User: Let's work through a series of edits to a minibinder, a small designed protein, aimed at an AP2/ERF domain-containing protein, from a family known for binding DNA. Each step is tried on the best design so far.
Target sequence: MPSIEIAGRAGLVDQEDMHYLDEAGWTFRASGDTGYVQRFLYEQGKYVGLEMLHRLITDCPEGKVVDHINGDGMDNRRANLRICSHAENLRNRKIHSNNKCGIKGVSYDPSSSIRPWRAKINVDRKRISLGRFACAEDAQEAYRAAAKKYHGEFARFA
Starting binder: NSSAVARNFIKWYRDMKKKGVSKEEIVYPVGLEVDQNSNDAIDVLEYLEEQLGEETYDRLAELYMKIETKENAKEFVRALLKAIEKL
How does the starting design sit?

Model: Binder helices 2 and 3 do most of the work. Binder Glu33 and Asp40 pair with target Arg29 on a strand, while Gln36 meets Arg55. Along helix 3, Ile42 lies against target Asn89, Leu90 and Arg93, and Asp43, Glu46 and Glu49 face a basic stretch including Arg93 and Lys94. On helix 4, Tyr64 and Met65 cover His86, Ala87 and Leu90. Everything here, structures and binding effects alike, is predicted by computer; nothing has been measured.

User: The first step combines Ala61 to Ser on helix 4 with Glu68 to Asp in the loop after it. What do they do?

Model: Ala61 only grazes target Leu90, and Glu68 lies at the fringe of Glu62 and Gly63. The pair is predicted to be neutral, so the starting design remains the current lead. Both new side chains keep the same faint contacts, probably because the changes are small and peripheral.

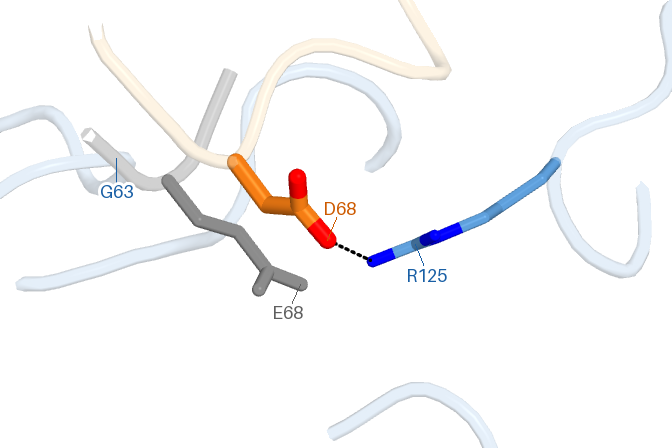
Glu68 to Asp near target Gly63 and Arg125, with the old side chain gray, the new one orange and target residues blue. Throughout, dashed lines are the polar contacts of just the one model drawn; only those that persist from model to model count as bonds in the text.

User: Next, on helix 2, Leu32 to Phe and Asp35 to Tyr. What is there to begin with?

Model: Leu32 lightly touches target Val48 and Gly49, and the Asp35 side chain hydrogen-bonds to the backbone of Gly63. The step is predicted to be beneficial, a plain gain, and both edits are carried forward. Phe32 packs on Gly49 and Leu50. Tyr35 keeps the Gly63 bond, adds one to Glu62 and packs on both residues. A likely reason is that larger aromatic rings cover more surface, though the two contributions can't be separated.

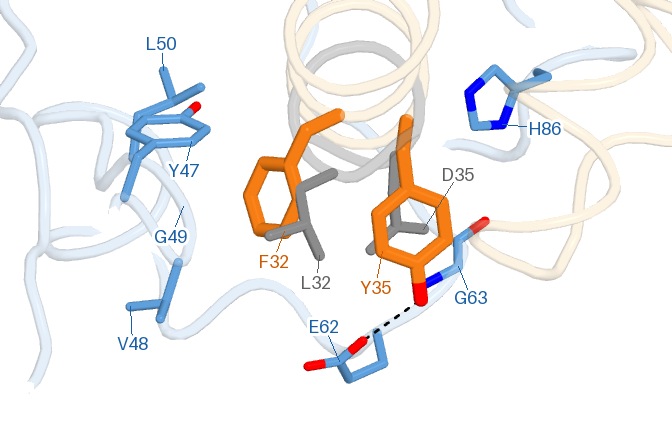
Leu32 to Phe and Asp35 to Tyr, beside target Gly49, Leu50, Glu62 and Gly63.

User: What about Leu45 to Tyr on helix 3 with Tyr57 to His on helix 4?

Model: Leu45 brushes target Leu90; Tyr57 packs on Lys94. Together they bring a large predicted loss, so the current lead stands. Tyr45 still only brushes Leu90, while His57 has just slight contact with Lys94 and Arg127. The smaller ring at 57 may cover Lys94 less well, but Tyr45 could share the blame.

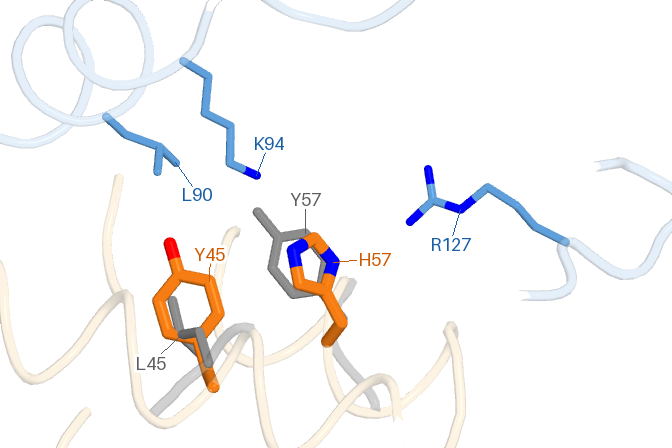
Leu45 to Tyr and Tyr57 to His, with target Leu90, Lys94 and Arg127.

User: Now Asp40 to Tyr and Gln51 to Met, both on helix 3. Doesn't Asp40 hold an important charge?

Model: It forms a salt bridge with target Arg29 and a hydrogen bond to Ser31; Gln51 has no steady contact. Even so, the step is predicted to be neutral, and neither edit is kept. Tyr40 packs on Arg29, and Met51 still touches nothing steadily. Perhaps an aromatic ring against arginine makes up for the lost charge pair.

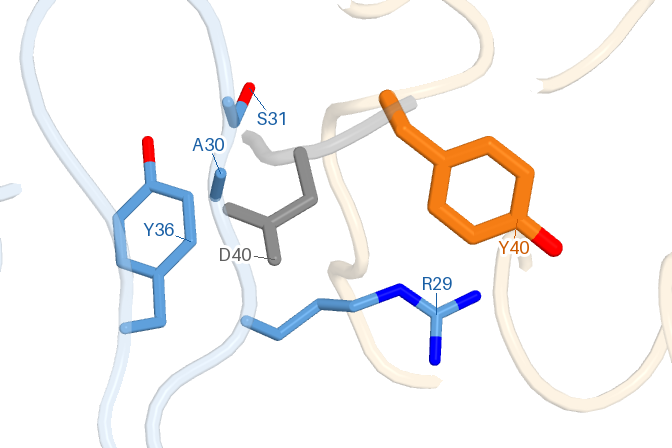
Asp40 to Tyr, facing target Arg29, Ser31 and Tyr36.

User: The following step changes Gln36 to Leu on helix 2 and Glu46 to Met on helix 3. Both give up polar groups. Does that matter?

Model: The Gln36 side chain hydrogen-bonds to the backbone of target Leu50 and packs on Arg55, while its own backbone also bonds to Arg55. Glu46 packs on Arg93 and forms a salt bridge with it. A predicted gain follows, and the current lead now carries Leu36 and Met46. Leu36 packs on Leu50, Met52 and Arg55 and retains its backbone bond; Met46 packs on Arg93 and Lys94. Greasy contact with Leu50 and Met52 plausibly helps, but this step alone can't divide the credit.

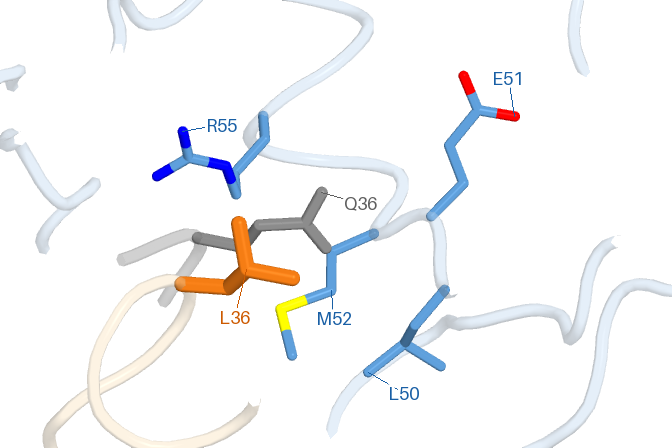
Gln36 to Leu, next to target Leu50, Met52 and Arg55.

User: Then Ser38 to Thr, at the start of helix 3, with the new Met46 to Arg?

Model: Ser38 hydrogen-bonds to target Asn89, and Met46 packs on Arg93 and Lys94. The prediction calls this neutral; the current lead is unchanged. Thr38 packs on Tyr36 and Met52 instead, and the Arg46 side chain bonds to the backbone of Arg93. That bond may offset placing a positive charge among others, as the binder settles slightly differently.

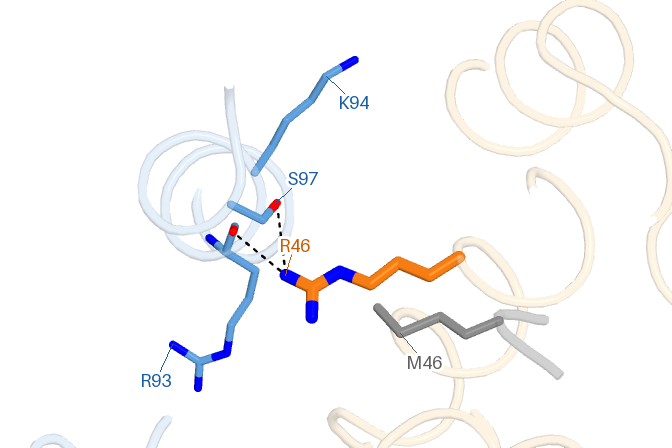
Met46 to Arg, near target Arg93, Lys94 and Ser97.

User: How about Glu33 to Trp on helix 2 plus Asn37 to Arg in the neighboring loop?

Model: Glu33 has its salt bridge with target Arg29, and Asn37 packs on Met52. This pair is predicted to be deleterious and is dropped. Trp33 packs on Arg29 without the charge pairing. Arg37 actually gains contacts, with Tyr36, Met52 and the backbone of Val66. Losing the acid at 33 is a possible cause, though the edits weren't tried apart.

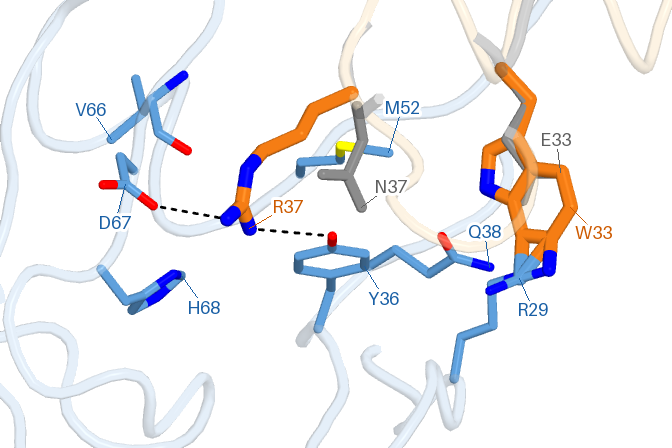
Glu33 to Trp and Asn37 to Arg, with target Arg29, Tyr36, Met52 and Val66.

User: On helix 3, would Ile42 to Phe and Glu49 to Leu give better coverage?

Model: Ile42 already packs on target Asn89, Leu90 and Arg93, while Glu49 pairs with Lys94. The answer is a predicted loss, leaving the current lead in place. Phe42 keeps Leu90 and Arg93 but not Asn89, and Leu49 merely grazes Arg118. An uncharged leucine can't replace the salt bridge to Lys94, which may explain part of the loss; the binder also shifts.

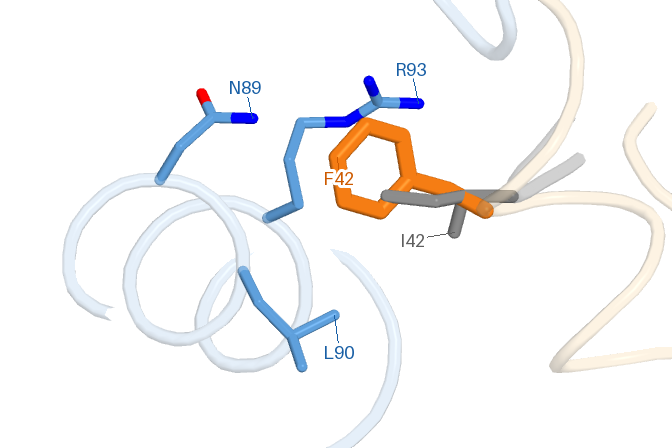
Ile42 to Phe, against target Asn89, Leu90 and Arg93.

User: Next is Leu36 to Ile, with Glu54 to Thr on helix 4. Is leucine's exact shape needed?

Model: Leu36 packs on target Leu50, Met52 and Arg55; Glu54 has no steady contact in this lead. The step is predicted to be neutral, and the lead keeps Leu36 and Glu54. Ile36 makes the same contacts, and Thr54 none. Similar size and greasiness probably make the two residues interchangeable at 36.

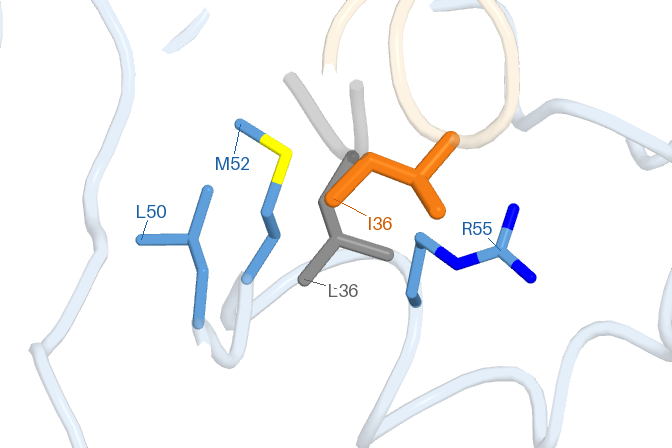
Leu36 to Ile, over target Leu50, Met52 and Arg55.

User: What happens with Leu45 to Val on helix 3 and Met65 to His on helix 4?

Model: Leu45 packs on target Leu90, and Met65 on Ala87 and Leu90. Here the prediction is deleterious, so neither edit is adopted. Val45 has no steady contact, whereas His65 still packs on both of its neighbors. Valine's shorter side chain may fall short of Leu90; a more polar residue at 65 could also contribute.

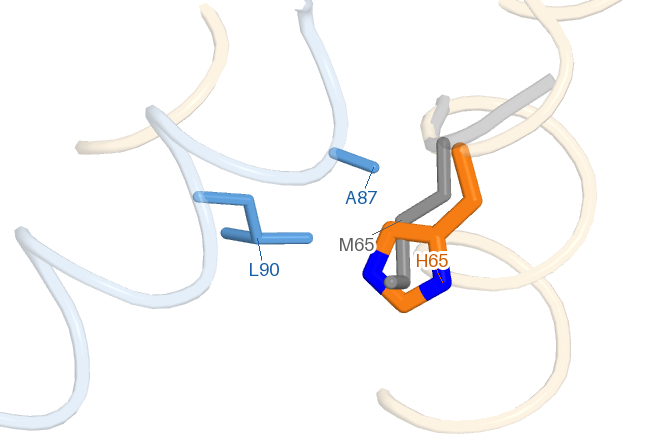
Met65 to His, beside target Ala87 and Leu90.

User: Position 38 again: Ser38 to Asp, with Glu54 to Pro?

Model: Ser38 bonds to target Asn89, and Glu54 remains without steady contact. No real change in binding is predicted, and the current lead stays. Asp38 forms a salt bridge with Arg29; Pro54 touches nothing steadily. One polar contact seems to have been exchanged for another.

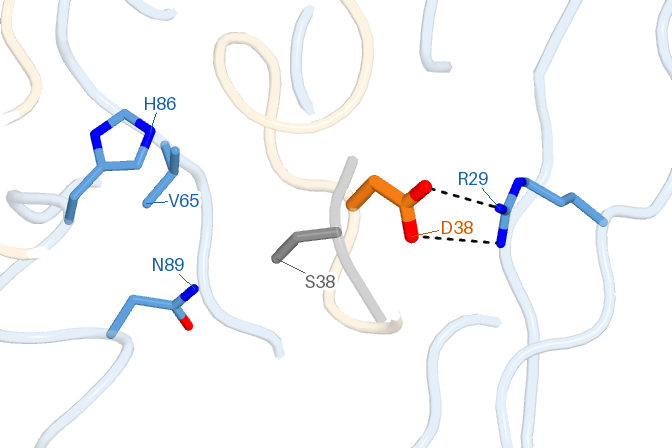
Ser38 to Asp, near target Arg29, His86 and Asn89.

User: And Asn37 to Ile in the loop with Asn39 to Phe on helix 3?

Model: Asn37 packs on target Met52. Asn39 is busier: it hydrogen-bonds to Tyr36 and Asn89, packs on Tyr36, and its backbone bonds to Arg93. The step is predicted to be deleterious and goes no further. Ile37 moves onto Val65, His86 and Asn89, but Phe39 only skims Arg29. Phenylalanine's side chain can't hydrogen-bond as asparagine's does, a likely factor, although Ile37 and a shifted binder cloud the picture.

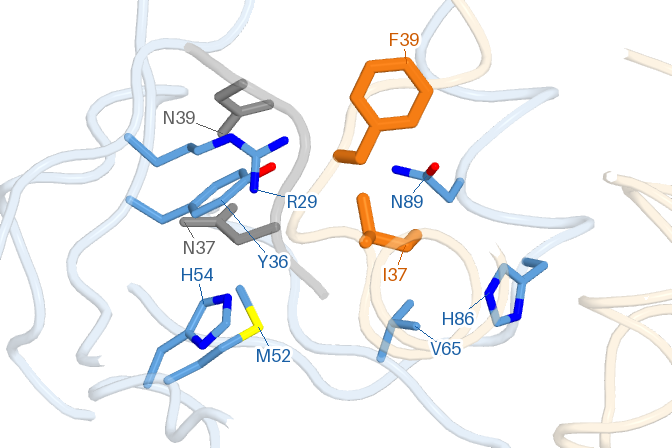
Asn37 to Ile and Asn39 to Phe, among target Tyr36, Met52, Val65 and Asn89.

User: Could histidine stand in for Tyr35, alongside Ala61 to His?

Model: Tyr35 hydrogen-bonds to target Glu62 and the backbone of Gly63 and packs on both; Ala61 just grazes Leu90. The result is a large predicted loss, and both edits are rejected. The model no longer places the binder reliably, so new contacts can't be read. The contacts therefore don't explain the failure or show which histidine causes it.

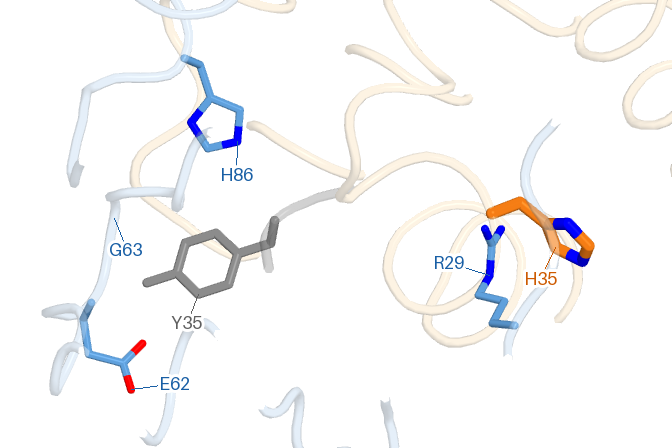
Tyr35 to His, with target Glu62, Gly63 and His86.

User: Suppose Met46 goes back to Glu, while Glu54 becomes Asp?

Model: Met46 packs on target Arg93 and Lys94, and Glu54 has no steady contact. This is predicted to be neutral, so Met46 stays in the lead. Glu46 restores the salt bridge with Arg93, and Asp54 faintly touches Lys104. Charge pairing may roughly balance Met46's packing, which hints that Leu36 supplied much of the earlier gain.

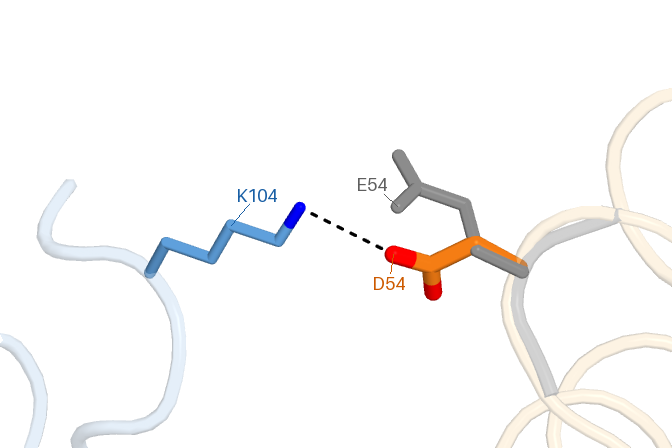
Glu54 to Asp, near target Lys104.

User: Now Ser3 to Thr on helix 1 and Tyr64 to Leu on helix 4. Isn't an aromatic ring useful there?

Model: Tyr64 packs on target His86 and Leu90, and Ser3 has no steady contact. The pair is predicted to be beneficial, a plain gain, and both edits join the lead. Leu64 packs on the same two residues, and Thr3 still touches nothing steadily. A greasy leucine suits Leu90, but contacts this similar don't really explain the gain, nor can it be assigned to either edit.

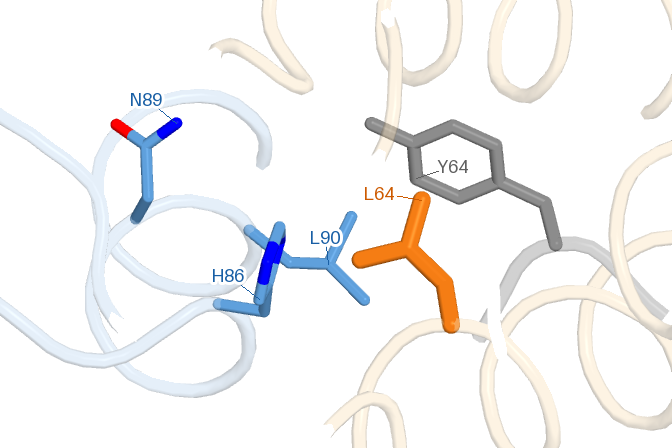
Tyr64 to Leu, against target His86, Asn89 and Leu90.

User: Where does that leave the design?

Model: This last lead is the best overall, with a large predicted gain over the start. It carries Ser3 to Thr, Leu32 to Phe, Asp35 to Tyr, Gln36 to Leu, Glu46 to Met and Tyr64 to Leu.
Final binder: NSTAVARNFIKWYRDMKKKGVSKEEIVYPVGFEVYLNSNDAIDVLMYLEEQLGEETYDRLAELLMKIETKENAKEFVRALLKAIEKL

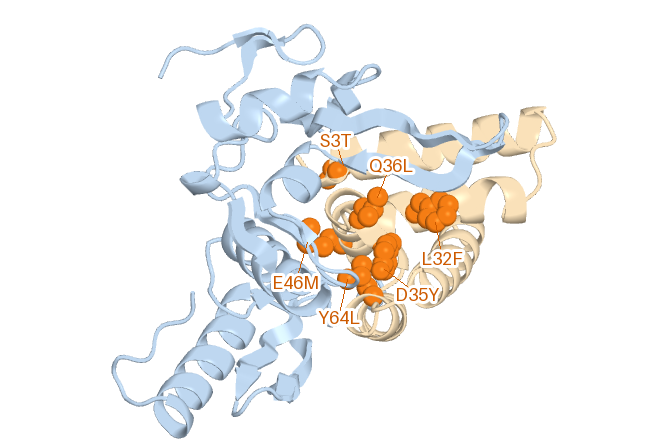
The whole final complex, target pale blue and binder pale orange, with side chains changed from the start as orange spheres.

User: So what does this target want from a binder?

Model: The predictions favor a greasy, aromatic-edged helix 2: Phe32 over target Tyr47 and Gly49, Tyr35 at Glu62 and Gly63, and Leu or Ile at 36 over Leu50 and Met52. On helix 3, they favor keeping Ile42 and Leu45 near Leu90, and Asn39 for its hydrogen bonds. Acids suit the basic patches: Glu33 at Arg29, Glu49 at Lys94 and, though never tested by an edit, Asp43 at Arg93. Helix 4 does well with Tyr57 on Lys94 and with Leu64 and Met65 over the Ala87 and Leu90 area.

Positions 38, 40, 46 and 54 look more forgiving. The changes to be wary of are His at 35 or 57, Trp at 33, Phe at 39 or 42, and Leu at 49. Each was tried with a partner edit, so these are cautions rather than proven single causes.